Designing a minibinder for a DUF721 domain

A lone tryptophan sits among the helices of this site on a DUF721 domain-containing protein from a Deltaproteobacteria bacterium. None of the binders here has been made or tested; their structures and binding effects are all predictions.

Target: MTKKRYNISSVKPAYSIISEVMGSSPWIKDGMTLGAILNNWELIAGDNHKSLKPVELKNGKLLIQVPDSVWLNDVQYYKEDLRTKINQFLGSEIVKELKFYIK

Starting binder: MSDLERLARVVKKLAKRSGNNPKIQKAAEELAKVLKEAEKSGSKDQIEFGKAITDFLEVLEESGGEIDLEEVLKEAKQ

In silico complex, binder last:
Amino acid sequence: MTKKRYNISSVKPAYSIISEVMGSSPWIKDGMTLGAILNNWELIAGDNHKSLKPVELKNGKLLIQVPDSVWLNDVQYYKEDLRTKINQFLGSEIVKELKFYIK
Amino acid sequence: MSDLERLARVVKKLAKRSGNNPKIQKAAEELAKVLKEAEKSGSKDQIEFGKAITDFLEVLEESGGEIDLEEVLKEAKQ
């Protein structure tokens, strides 16, 4: 495998098969998806990966913690680009919305 | 059988088919611990589970052989 892949299921056969069979449990499916995002977060989010922390995926909503109100205002300008990058990595439109909050 | 119990069976079978690889056994043990805590307490740490399951799957795939994952999963569903 010498090509970069943007689809987690095409890159990780074990992930694809387990996700397909266990997909009847939304929590397991969403947790596996969250784990894949976290494991590749530097690639997906670039320089922002140190300040943005994905914490929960549920019903297509990815909850992301930010450090403060400056970051909260800042992410509004690039959140759709970030959502696109996440979904490109996942290989489908799994994340419908990004939700941000301050810890 | 709960979905968490079914997943635990799948993890056990995958680890068994990978032989006695210490990395796979360690990752499987950590994942089993996370699944047990989620089942026992009802408190589900999605980040902890996500990290444990992806670590296990990454280690399993890096150990290299093609395992017939569909056969293992069919056996675990029964």

Each mutant is built from and compared with the reference, the best design so far. Changed residues belong to the binder, and the residues they touch to the target.

What does p.Phe49Leu/p.Leu69Phe do? Phe49, in binder helix 3, rests against Trp27, Ile28, Gly31 and Met32; Leu69, in helix 4, meets Ala14 and Ile17. The model finds this mutant far less likely to bind. Phe69 adds Pro13, but Leu49 keeps only Trp27, suggesting that leucine cannot cover the ring's hydrophobic patch.

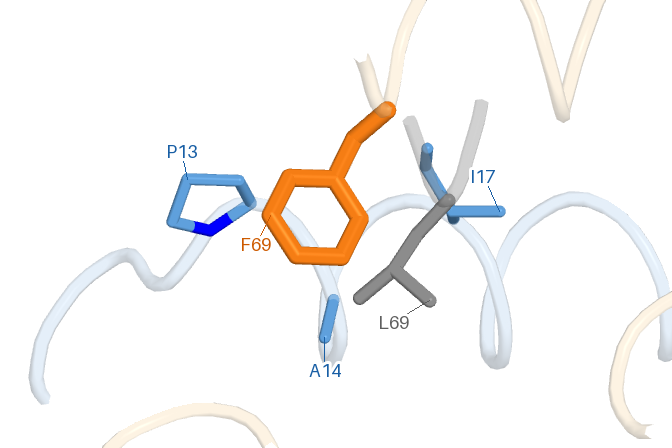
p.Leu69Phe near Pro13, Ala14 and Ile17, with the old side chain gray, the new orange and target residues blue. Each close-up shows one of several predicted models, with close polar atoms joined by dashes; the text counts only contacts that most of the models share.

How does p.Lys44Tyr/p.Gly50Glu/p.Glu58Gln fare? Loop residue Lys44 touches Trp27, Gly50 grazes Gly31 and Gly35, and Glu58 hydrogen-bonds to Asn39. The mutant falls far behind in the prediction. It has no reliable placement, perhaps because glutamate needs room where glycine lets the helices lie close.

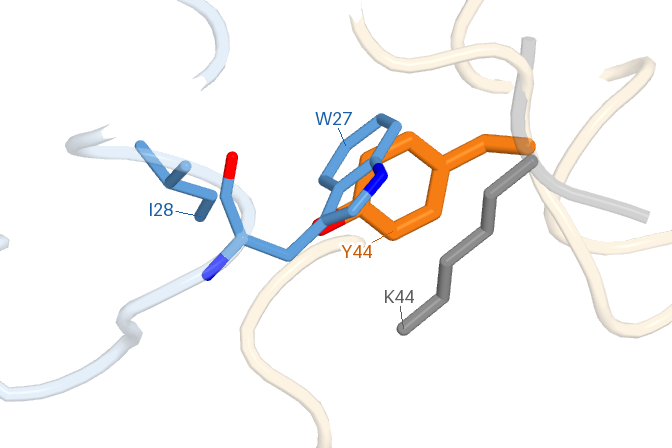
p.Lys44Tyr, overlaid on the reference pose, near Trp27 and Ile28.

What about p.Lys44Val/p.Gln46Phe/p.Thr54Gln? Lys44 meets Trp27 and Thr54 meets Gly35, while Gln46 contacts Trp27, Gly31 and Leu34 and hydrogen-bonds to the target's Leu57 backbone. These changes are expected to reduce affinity sharply. Val44 retains Trp27 and Gln54 adds Ala36, but Phe46 touches only Trp27. Its ring cannot replace the hydrogen bond, a plausible cost.

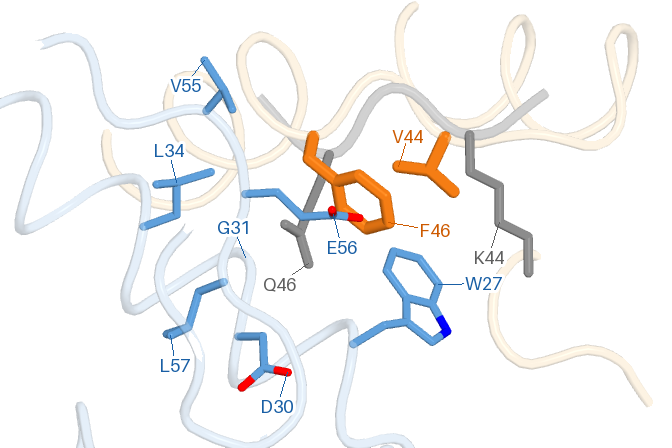
p.Gln46Phe and p.Lys44Val near target Trp27, Gly31, Leu34 and Leu57.

How does p.Gln46Glu/p.Ile53Met compare? Gln46 bonds to the target backbone, and Ile53 lies against Met32. The pair is predicted to destabilize the complex. Met53 adds Ile18. Glu46 keeps the bond but leaves Trp27 and sits near Glu56, so repulsion between negative charges may be responsible.

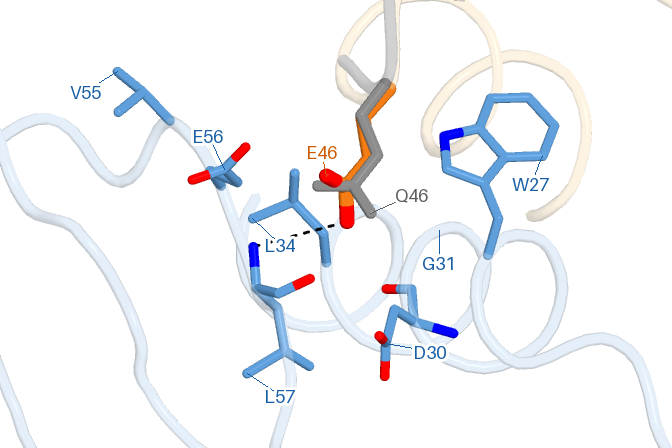
p.Gln46Glu near target Trp27, Glu56 and Leu57.

What follows from p.Gln46Ile/p.Gly50His? Gln46 supplies its backbone bond, while Gly50 faces Gly31 and Gly35. Binding becomes much less likely, by the model. No dependable pose emerges. Isoleucine's side chain cannot hydrogen-bond, and histidine may crowd the target helix; either could suffice.

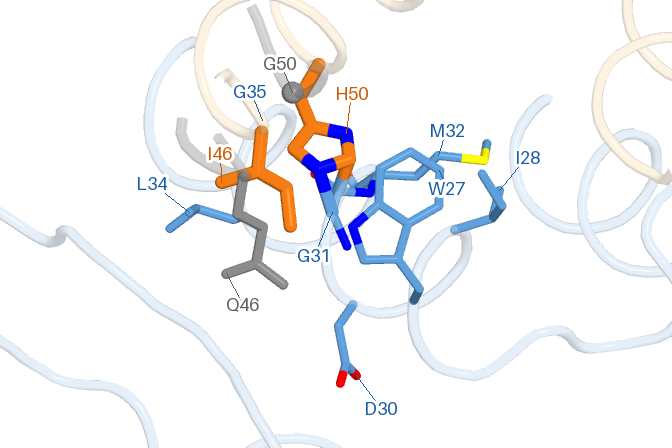
p.Gln46Ile and p.Gly50His near Trp27, Gly31 and Gly35.

Does p.Asp3Pro/p.Val10Thr/p.Leu69Asn matter? In helix 1, Asp3 touches Ser25 and Val10 touches Ile18; Leu69 meets Ala14 and Ile17. Predicted affinity is about unchanged. Pro3 keeps Ser25, Thr10 skims Ile18 and Val21, and Asn69 holds Ile17, so these positions seem tolerant.

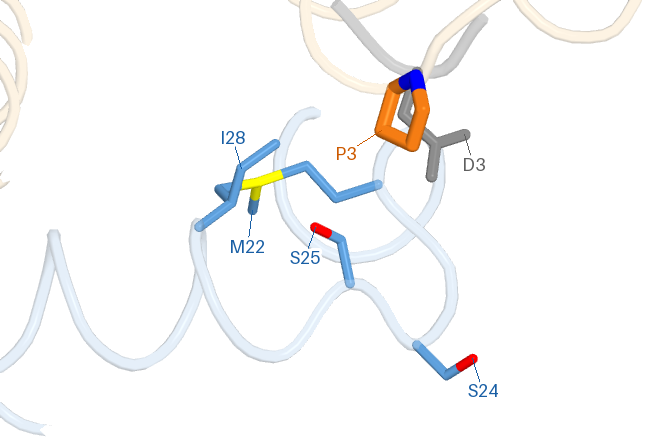
p.Asp3Pro near Met22, Ser24 and Ser25.

What happens with p.Phe49Lys/p.Leu57Ser? Phe49 covers the Trp27 patch, and binder Leu57 rests on Ala14 and Tyr15. A large drop in affinity is predicted. The model cannot place the binder convincingly, probably because charged and polar side chains now face two hydrophobic surfaces.

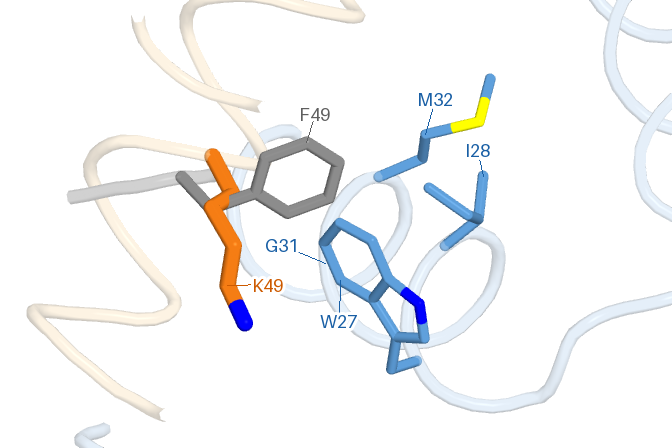
p.Phe49Lys near Trp27, Ile28, Gly31 and Met32.

Where does p.Ile47Phe/p.Ile53Met/p.Glu58Gln land? Ile47 contacts Leu38 and Val55, Ile53 contacts Met32, and Glu58 bonds to Asn39. The mutant comes out ahead in the prediction and becomes the reference, with all three changes carried forward. Phe47 also reaches target Lys53, Met53 moves to Ile18, and Gln58 keeps its bond. Binder Gln46 and Thr54 gain hydrogen bonds to the backbones of Trp27 and Gly35. Broader coverage by the ring may help, though no change is isolated.

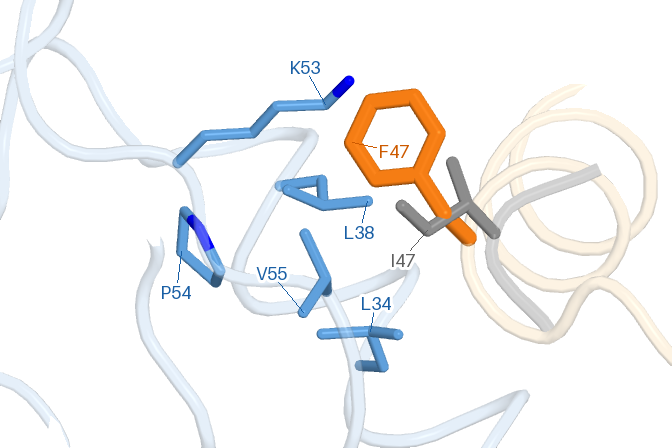
p.Ile47Phe near target Leu38, Lys53 and Val55.

What is the effect of p.Phe47Tyr/p.Phe49Val/p.Glu61Asp? Phe47 spans target Leu38, Lys53 and Val55, Phe49 covers the Trp27 patch, and Glu61 brushes Pro13 and Ala14. The changes are predicted to destabilize the complex severely. With no trustworthy pose the cause is uncertain, but valine seems too small to replace Phe49.

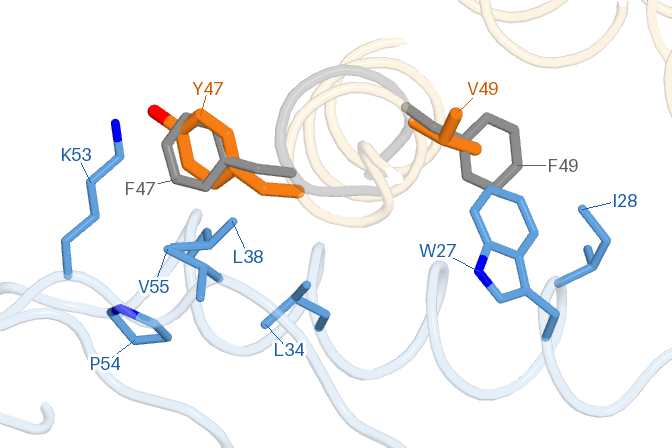
p.Phe47Tyr and p.Phe49Val near Trp27, Ile28, Leu38 and Val55.

How does the model treat p.Leu7Trp/p.Phe49Leu/p.Thr54Ser? Leu7 meets Met22 and Ile28, Phe49 spans Trp27 to Met32, and Thr54 bonds to the Gly35 and Ala36 backbones. The mutant comes out behind in the prediction. The binder shifts: Trp7 trades Ile28 for Ile18, Leu49 misses Met32, and Ser54 bonds to the Asn39 backbone instead. Extra bulk at 7 and less at 49 may unsettle the fit.

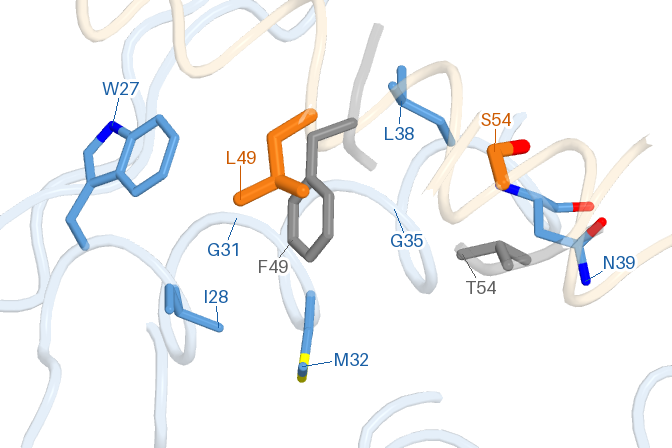
p.Thr54Ser and p.Phe49Leu near Trp27, Met32, Gly35 and Asn39.

What does p.Val10Thr/p.Gln46Arg/p.Phe47Tyr bring? Val10 grazes Ile18, Gln46 bonds to the target's Trp27 and Leu57 backbones, and Phe47 lies by Leu38 and Val55. By the model, this mutant is less likely to bind. Thr10 makes no lasting contact, and Tyr47 keeps the ring's partners. Arg46 forms a salt bridge with Glu56 but gives up Leu34 and the Leu57 bond, apparently a poor exchange.

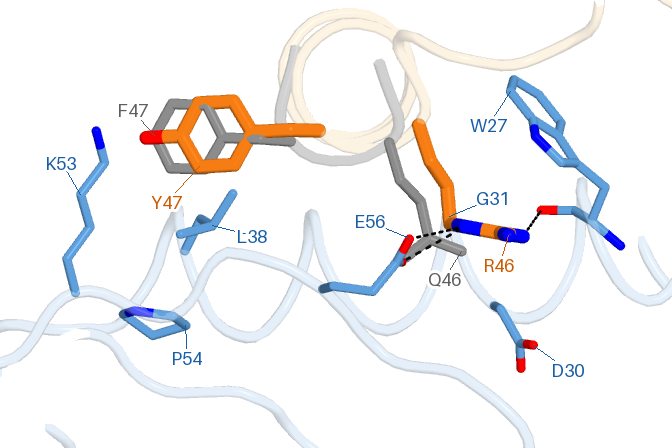
p.Gln46Arg and p.Phe47Tyr near Trp27, Leu38 and Glu56.

What comes of p.Val10Leu/p.Leu57Ile? Val10 only skims Ile18, while binder Leu57 rests on Ala14 and Tyr15. The pair is expected to enhance affinity, and both changes enter the reference. Leu10 has no consistent target contact, and Ile57 keeps the same partners. Binder Glu61, however, now hydrogen-bonds to the Ala14 and Tyr15 backbones, suggesting an indirect benefit from adjusted packing.

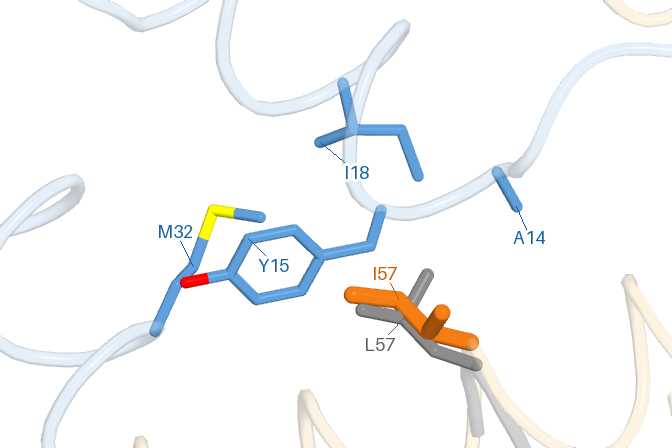
p.Leu57Ile near Ala14, Tyr15, Ile18 and Met32.

How does p.Gly50Glu/p.Glu61Ser perform? Gly50 lies opposite Gly31 and Gly35, and Glu61 bonds to the Ala14 and Tyr15 backbones. The model rates binding as far less likely. As with the other Gly50 replacements, no clear pose forms, pointing to crowding. Serine may also be too short for Glu61's bonds.

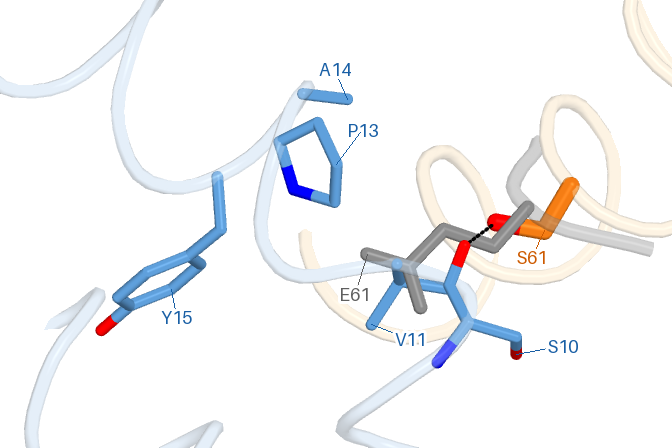
p.Glu61Ser near Pro13, Ala14 and Tyr15.

What about p.Gln46Lys/p.Thr54Gly/p.Leu73Ala? Gln46 bonds to the target's Trp27 and Leu57 backbones, Thr54 to that of Gly35, and Leu73 covers Ile17, Ile18 and Val21. The mutant trails by a wide margin in the prediction. Lys46 touches only Glu56, Gly54 bonds through its backbone to Asn39, and Ala73 hardly reaches Ile17 and Val21. Lost bonds and hydrophobic packing probably add up.

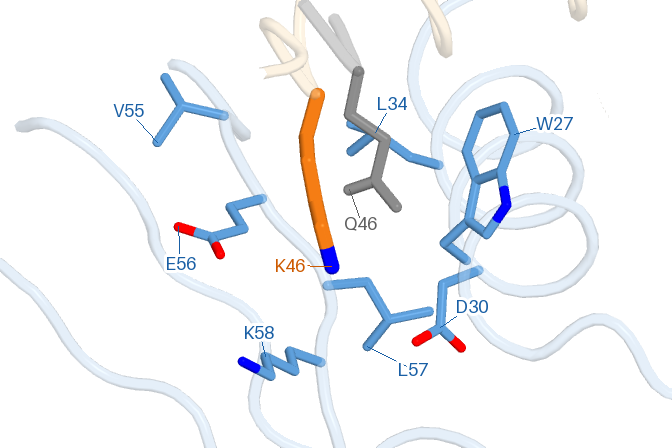
p.Gln46Lys near target Trp27, Glu56 and Leu57.

What does p.Gln46Asn/p.Phe47Ala do? Gln46 links the target's Trp27 and Leu57 backbones, while Phe47 spans target Leu38, Lys53 and Val55. The pair is expected to reduce affinity. Asn46 retains the Leu57 bond but not the Trp27 one. Ala47 touches only Val55, despite forming a backbone hydrogen bond there. Both side chains seem too short.

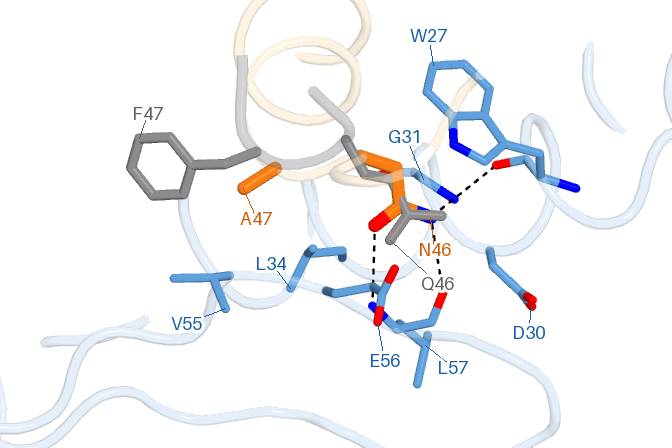
p.Gln46Asn and p.Phe47Ala near target Trp27, Val55 and Leu57.

How does p.Leu4Phe/p.Phe47Lys/p.Thr54Gly fare? Leu4 meets Trp27 and Ile28, Phe47 lies by Leu38 and Val55, and Thr54 contacts Gly35 and Asn39. These changes are predicted to destabilize the complex. Phe4 keeps both partners, but Lys47 and Gly54 merely brush the target, so looser packing along helix 3 is the likely cause.

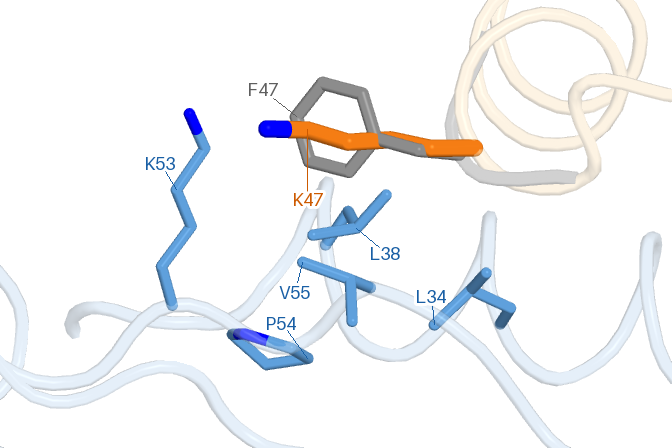
p.Phe47Lys near target Leu34, Leu38, Lys53 and Val55.

The best design is p.Val10Leu/p.Ile47Phe/p.Ile53Met/p.Leu57Ile/p.Glu58Gln. It comes out ahead of the start in the prediction, with a confidently modelled interface.

Final binder: MSDLERLARLVKKLAKRSGNNPKIQKAAEELAKVLKEAEKSGSKDQFEFGKAMTDFIQVLEESGGEIDLEEVLKEAKQ

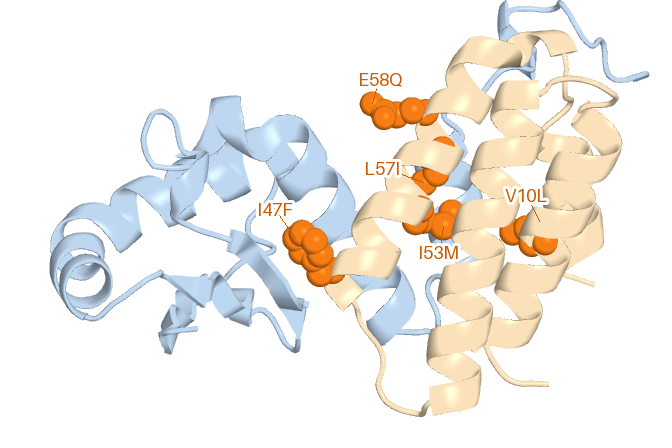
The final complex, with the target pale blue, the binder pale orange and side chains that differ from the start as orange spheres.

Because changes came in groups, lessons about single positions remain inferences. The predictions favor an interface centered on binder helix 3: glutamine at 46 to bond with the target backbone, phenylalanine at 47 over Leu38 and Val55, and phenylalanine at 49 over the Trp27 patch. They also favor glycine at 50, threonine at 54 against Gly35, a branched hydrophobic residue at 57, and glutamate at 61 to reach the Ala14 and Tyr15 backbones. Binder Leu4, Leu7, Met53 and Leu73 supply the surrounding hydrophobic packing. The predictions argue against any bulk at 50, small or charged side chains at 47 and 49, and either charge or a hydrophobic replacement at 46.